# Reshaping a nanobody against a bacterial DUF5615 protein

The target is a bacterial DUF5615 domain-containing protein.

Target sequence: MTIALYMDEQVPKPITTGLRQRGVDVLTVQEDNHTGVLDPILLDRATELGRVIFSQDDDFLTEAHRRQAEGINFAGVIYTHQRNVSIGDCVRDLEVIAKASNPEDCANCVYYLPL

Starting nanobody: EVQLVESGGGVVQPGGSLRLSCAASGFTISDYPMYWYRQAAGIERELIASIYRNGRTFYVKSVKGRFTISRDNSENTMYLQMNSLRAEDTGLYYCAKTKRPYGDDDDYNPDYYFYWGQGTLVTVSS

Co-folded model of the target and the binder:
Amino acid sequence: MTIALYMDEQVPKPITTGLRQRGVDVLTVQEDNHTGVLDPILLDRATELGRVIFSQDDDFLTEAHRRQAEGINFAGVIYTHQRNVSIGDCVRDLEVIAKASNPEDCANCVYYLPL
Amino acid sequence: EVQLVESGGGVVQPGGSLRLSCAASGFTISDYPMYWYRQAAGIERELIASIYRNGRTFYVKSVKGRFTISRDNSENTMYLQMNSLRAEDTGLYYCAKTKRPYGDDDDYNPDYYFYWGQGTLVTVSS
């Protein structure tokens, strides 16, 4: 019933744990055996899996914006600068996005936290 | 001290409407993200809707188009207008407030990082 998420390698594990406790479908880059993979390839991987990626990496945001400008499809990106939100804020806001959105709401979009 | 008091619950027929209120004290409601959760018998509290400081609202799919969250800042009160009610909407409805508008060091357990009201019971039955 929720949007499935793909968690960038640098995302703190407590965020993943909190989301799973709230019933959000989460897969991490580590669990998918894609550790160290470049951001464009990870965004392609998330799109292939039908998952919206969550990242705190500015380079990931840059790639998403490039794809928007060039009309290249992707499943969506949720971004935050890690100093803008607490771990609890991330869990709460990611649950909201995951449970309130359809895939078409997230496709080719960038959501910013905090909401 | 922070208090959240829900009211407006009751018994209603399928297709009916109810308006829930969440009266807040000890803080300014517009300074915080605010939430409605519900709990049916035997399950965990589930997110229903949220309203953020800038007035943006979000709804889970099961209620989108039927429920409307709003607030009246002059009355320091949040509302949930529930239309086209269904049997599966039966449950105890809670309002919730984050402990901080933007915070650090919180545990990821929902019981720890929210202030909760006492709940108001909604029963949808024929």

Every structure and binding outcome here is a computed prediction, not a measurement.

## 1. S50->Y

Binder S50, in the CDR2 loop (numbering runs sequentially along each chain), only grazes target V96. S50->Y is predicted to make the binder far less sticky toward the target. No reliable binding arrangement emerges, perhaps because a tyrosine ring cannot fit where the small serine sits. The starting design remains the current lead.

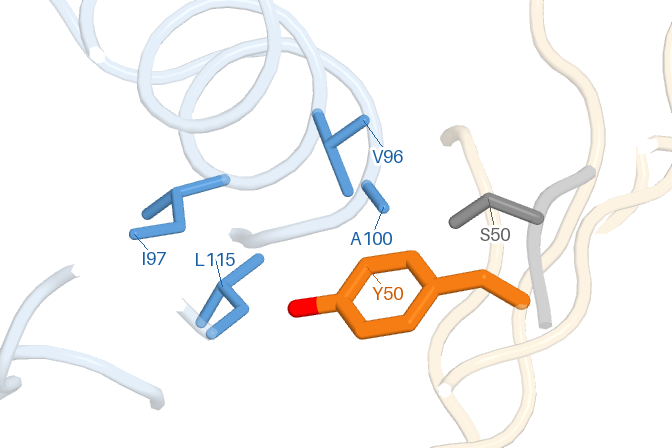
S50->Y, with the old side chain in gray, the new one in orange, and target V96, I97, A100 and L115 in blue. These views use one predicted model apiece and draw its polar contacts as dashes; a bond that most other predictions lack is treated as absent in the text.

## 2. Y52->W + D104->N + Y108->N

In CDR2, Y52 hydrogen-bonds to target D93 and rests against D93 and L115. In CDR3, D104 brushes target S86, while Y108 lies against target P14 and G18. With these mutations, the predicted verdict is severe impairment. The complex has no dependable placement. Losing the Y108 ring could contribute, but the three effects cannot be separated.

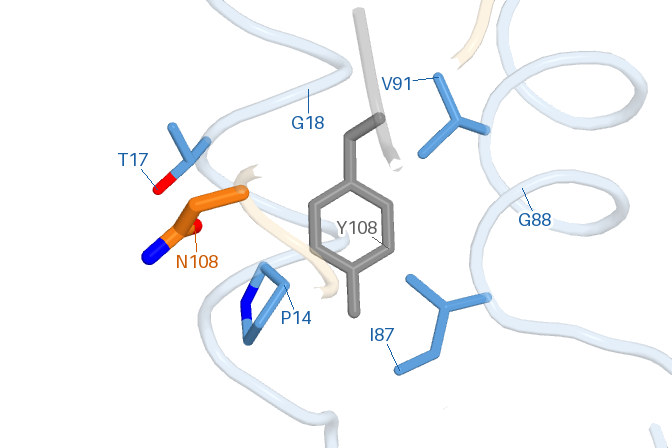
Y108->N, overlaid on the earlier design's pose, with target P14, T17, G18, I87, G88 and V91.

## 3. G103->H

G103, in CDR3, hydrogen-bonds through its backbone to target D89. The predicted outcome of G103->H is a loss of affinity. Histidine keeps that bond, so the contacts do not explain the decline. The loop may prefer a backbone shape that glycine adopts more easily.

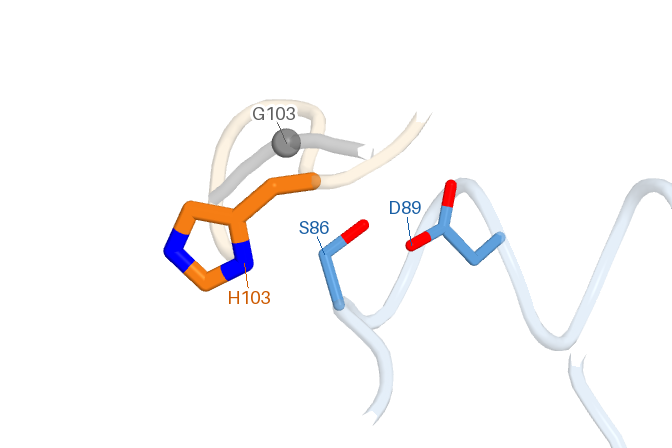
G103->H beside target S86 and D89.

## 4. G103->P

This mutant puts proline in place of the same glycine, the backbone partner of target D89. With G103->P, modelled binding appears greatly diminished, and the binder finds no convincing seat. Proline restricts the backbone and lacks an amide hydrogen to donate, either of which could disrupt this stretch of CDR3.

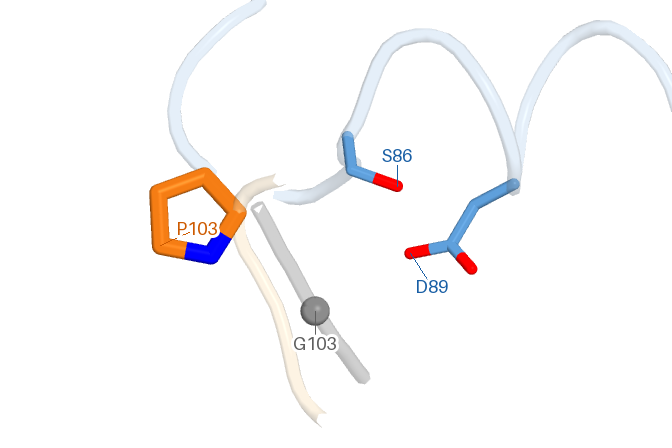
G103->P, overlaid on the earlier design's pose, with target S86 and D89.

## 5. Y52->G + Y108->W

Binder Y52 meets target D93 and L115, and binder Y108 covers P14 and G18 on a target helix. Together, the mutations leave the binder far less sticky in the prediction. There is no trustworthy complex to inspect. Glycine may leave a gap, or tryptophan may crowd the helix, but neither is tested alone.

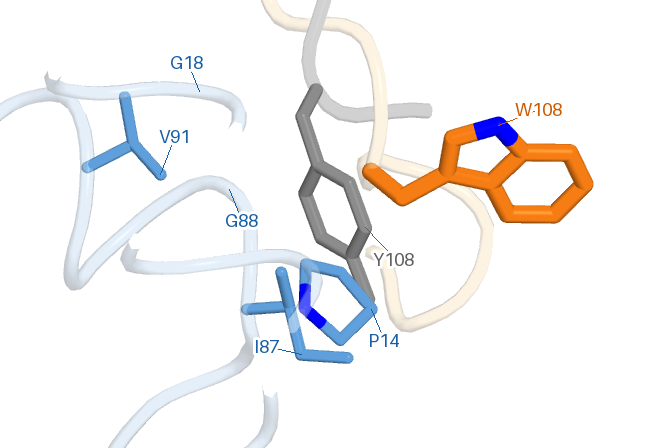
Y108->W among target P14, G18, I87, G88 and V91.

## 6. F58->L + Y102->M + F114->E

F58, in CDR2, sits on a hydrophobic patch formed by target V96, A100 and L115. In CDR3, Y102 skims target N84 and D89, and F114 leans on target R92. If all three are replaced, the computed verdict is much weaker binding. The binder's placement becomes uncertain, plausibly because so much aromatic surface disappears at once. The starting design is still the current lead.

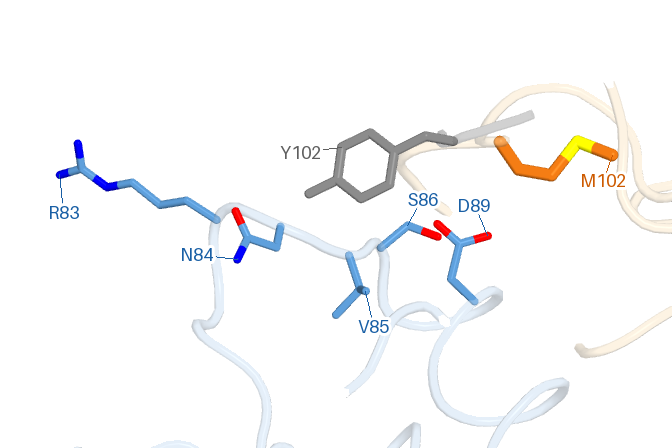
Y102->M, overlaid on the earlier design's pose, with target R83, N84, V85, S86 and D89.

## 7. Y52->H + F58->Y + Y113->N

Binder Y52 bonds to target D93, and binder F58 covers the hydrophobic patch. Y113, in CDR3, hydrogen-bonds to target R22 and lies against R22 and R92. The predicted outcome is a gain of affinity, and this mutant becomes the current lead.

H52 keeps contact with target L115 but loses D93, Y58 still covers the whole patch, and N113 only grazes target R92. Hydrogen bonds are lost, so the contacts offer no clear explanation, and no single mutation can take the credit.

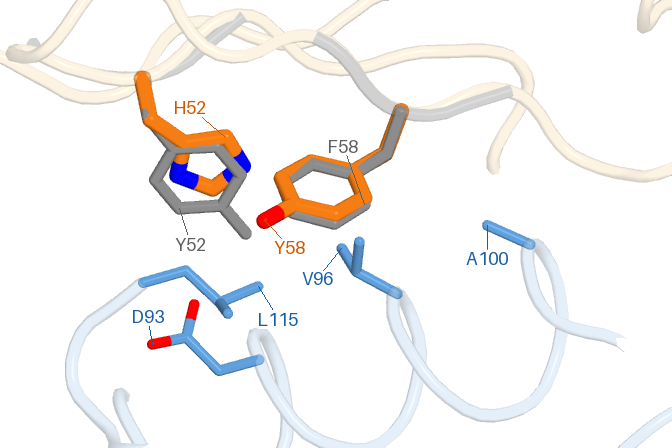
F58->Y and Y52->H with target D93, V96, A100 and L115.

## 8. H52->I + D104->L + D105->Y

Binder H52 rests on target L115. In CDR3, D104 lightly touches target S86 and R92, and D105 brushes target S86 and I87. With these mutations, predicted binding appears diminished.

I52 still meets L115, and L104 stays peripheral. Y105 makes backbone hydrogen bonds to target S86 and G88, while binder Y35 and N109 pick up target R92 and R22, respectively. These added contacts do not account for the loss, and the mutations are dropped.

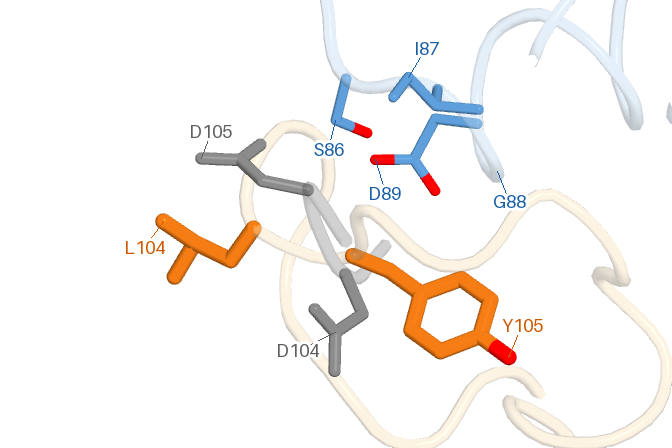
D105->Y and D104->L with target S86, I87, G88 and D89.

## 9. Y58->E

Binder Y58 spans target V96, A100 and L115. Y58->E renders the modelled binder far less sticky. Glutamate reaches only V96, and a new contact between binder K61 and target S101 does not compensate. A charged side chain probably suits this greasy patch poorly, since it covers less surface and is costly to pull out of water.

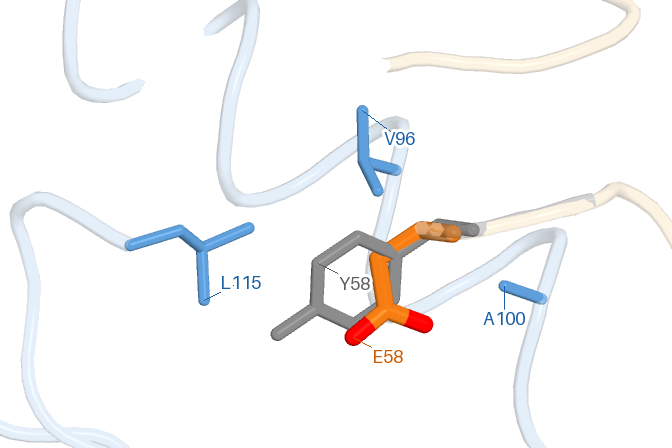
Y58->E with target V96, A100 and L115.

## 10. G103->A

Binder G103 still bonds through its backbone to target D89, and alanine adds just a methyl group. If G103->A is introduced, the predicted verdict is severe impairment. A103 loses the bond and merely brushes target S86, while framework K64 loses its hydrogen bond to the backbone of target A100. With histidine, proline and alanine all disfavored, glycine's backbone freedom is a likelier explanation than side-chain size alone.

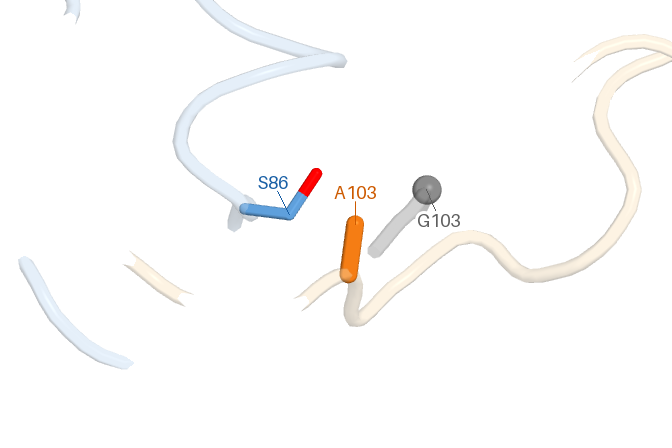
G103->A near target S86, with the old binder overlaid on the new pose.

## 11. H52->Y + T98->D + F114->Y

Binder H52 touches target L115, while T98 and F114 in CDR3 both press against target R92. The predicted outcome is a large loss of affinity. Yet Y52 regains its hydrogen bond to target D93, D98 forms a salt bridge with R92, and Y114 stays against that arginine. Burying an aspartate may cost more than the bridge repays, though this mutant cannot isolate that effect.

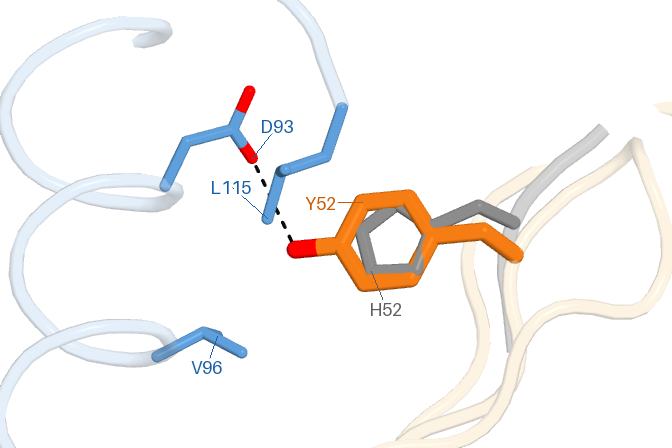
H52->Y with target D93, V96 and L115.

## 12. T98->P + F114->Q

Binder T98 and F114, both in contact with target R92, now become proline and glutamine. In their presence, modelled binding appears enhanced, making this the current lead.

P98 only skims R92, but Q114 lies against it and adds a hydrogen bond. Y35, in CDR1, also settles onto R92, while binder K64 loses its bond to target A100. Neutral polar partners may suit this arginine, and proline may help shape the loop.

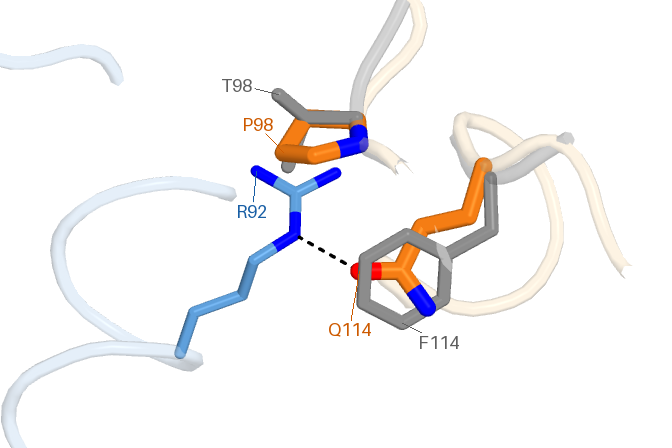
F114->Q and T98->P beside target R92.

## 13. P98->D

Binder P98 makes only glancing contact with target R92. P98->D is predicted to leave the binder far less sticky. The salt bridge with R92 forms again, but other links break: binder D105 to the backbone of target I87, binder D111 to target R22, and binder Q114 to R92. Here aspartate is tested alone, and it seems to gain its charge pair at the expense of the wider CDR3 network.

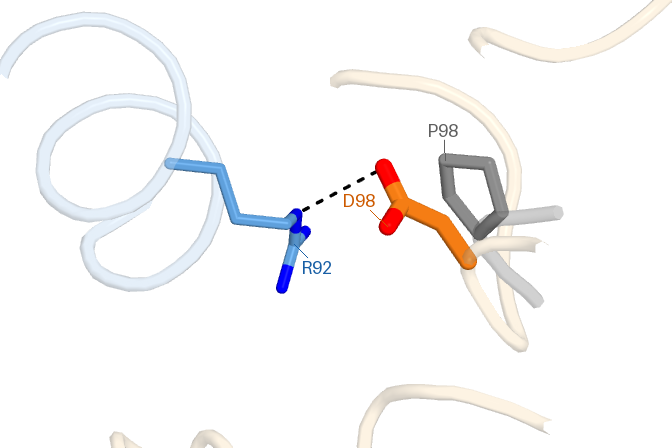
P98->D beside target R92.

## 14. H52->Y + P98->T

Binder H52 rests on target L115 and binder P98 grazes target R92. If both revert to their starting residues, the computed verdict is essentially no change. Y52 recovers its hydrogen bond to target D93, and T98 sits against R92. Unless their effects cancel, neither H52 nor P98 seems essential to the earlier gains. The current lead keeps both.

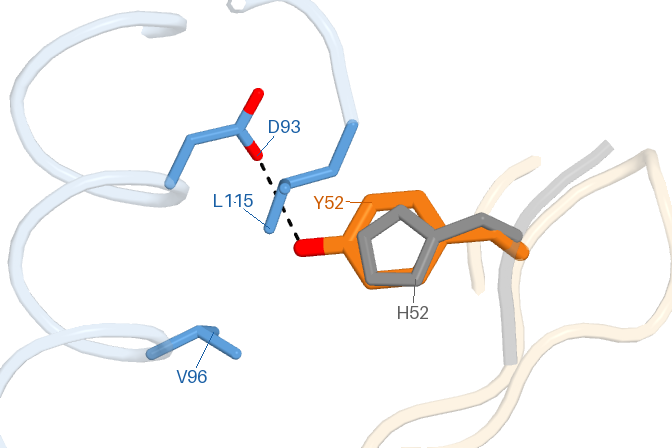
H52->Y alongside target D93, V96 and L115.

## 15. D104->Y

Binder D104 sits at the fringe of the interface, just reaching target S86. The predicted outcome of D104->Y is a gain of affinity, and the mutation joins the current lead.

Y104 itself only brushes target S86 and D89. Binder N113 takes over from Q114 in hydrogen-bonding to target R92, binder P110 leaves R92, and binder K61 loses a backbone bond to target K99. The effect may be indirect, through loop shape or less repulsion near D89. Mutants 2 and 8 also remove this charge and fare worse, although both carry other mutations.

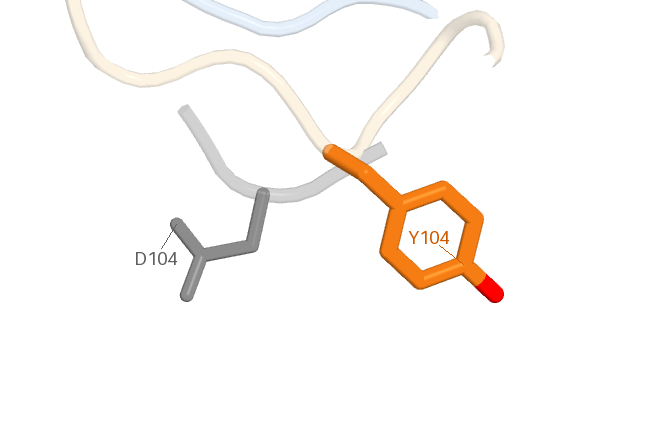
D104->Y, with no target residue close enough to be drawn.

## 16. Y35->D + Y108->S

Binder Y35 leans on target R92, and binder Y108 covers target P14, T17 and G18. With both rings replaced, predicted binding appears greatly diminished.

D35 forms a salt bridge with R92, but S108 has no lasting contact. Some contacts appear elsewhere, including binder Y37 to target E95, while binder Y58, K61 and P98 lose their links to target A100, N102 and R92. The charge pair apparently cannot replace the lost aromatic packing, though either mutation could be responsible.

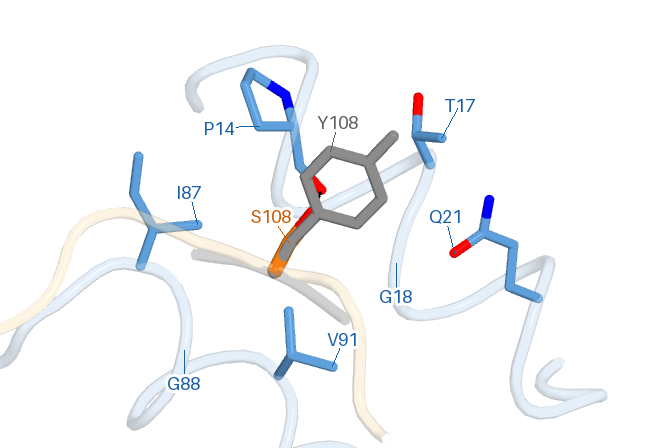
Y108->S with target P14, T17, G18, Q21, I87, G88 and V91.

## 17. Y35->M + N113->S

Both binder residues engage target R92, Y35 by packing and N113 by a hydrogen bond. The pair of mutations renders the modelled binder far less sticky. M35 still touches R92, but S113 makes no stable contact, and binder D105 loses its backbone bonds to target S86, I87 and G88. The residues around R92 may therefore help position the rest of CDR3.

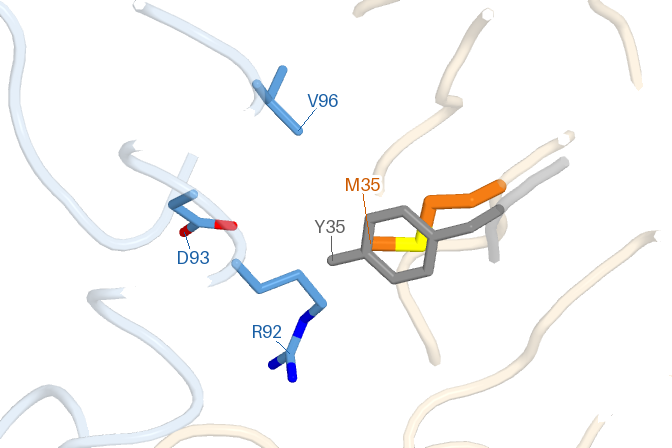
Y35->M with target R92, D93 and V96.

## 18. P110->R

P110, in CDR3, rests against target R22. If P110->R is introduced, the predicted verdict is about the same binding. R110 keeps that contact and forms a salt bridge with target E95, and binder K61 regains its backbone bond to target K99. However, the new positive charge sits close to R22, so attraction and repulsion may cancel. The mutation is not kept.

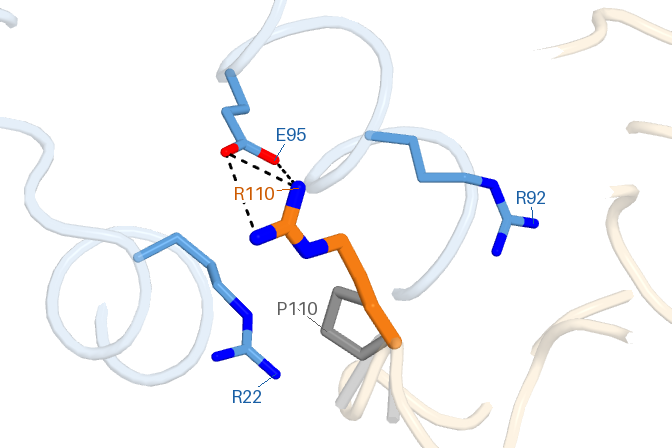
P110->R with target R22, R92 and E95.

## What this target wants from a binder

The best design is mutant 15, which carries Y52->H + F58->Y + T98->P + D104->Y + Y113->N + F114->Q. It is predicted to bind far better than the starting nanobody, and its interface is modelled with confidence.

Final sequence: EVQLVESGGGVVQPGGSLRLSCAASGFTISDYPMYWYRQAAGIERELIASIHRNGRTYYVKSVKGRFTISRDNSENTMYLQMNSLRAEDTGLYYCAKPKRPYGYDDDYNPDYNQYWGQGTLVTVSS

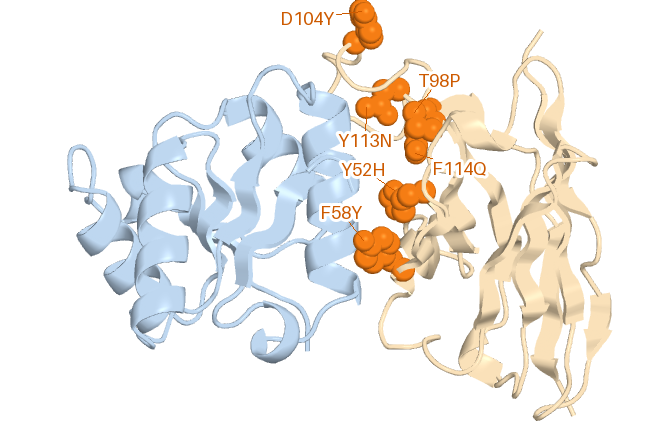
The whole final complex, with the target in pale blue, the binder in pale orange, and side chains that differ from the start as orange spheres.

The predictions favor an aromatic ring at binder position 58 to cover target V96, A100 and L115, with histidine or tyrosine beside it at 52. Framework L47, V60 and K61 extend that surface toward target E95, K99 and N102. Keeping binder Y108 against target P14, T17 and G18 also looks prudent, although it is only ever changed alongside other residues.

Around target R92, the favored arrangement is largely neutral: tyrosine at binder position 35, proline or threonine at 98, and amide side chains at 113 and 114. The salt bridges come from existing aspartates, binder D105 to target R92 and binder D111 to target R22. Along target S86 to D89, CDR3 holds on through the backbone of G103 and D105, with glycine preferred at 103 and tyrosine preferred over aspartate at 104.

The predictions argue against a bulky ring at binder position 50, a negative charge at 58 or 98, and replacing G103. They also warn against judging a mutation by one new salt bridge, since contacts elsewhere can give way as it forms.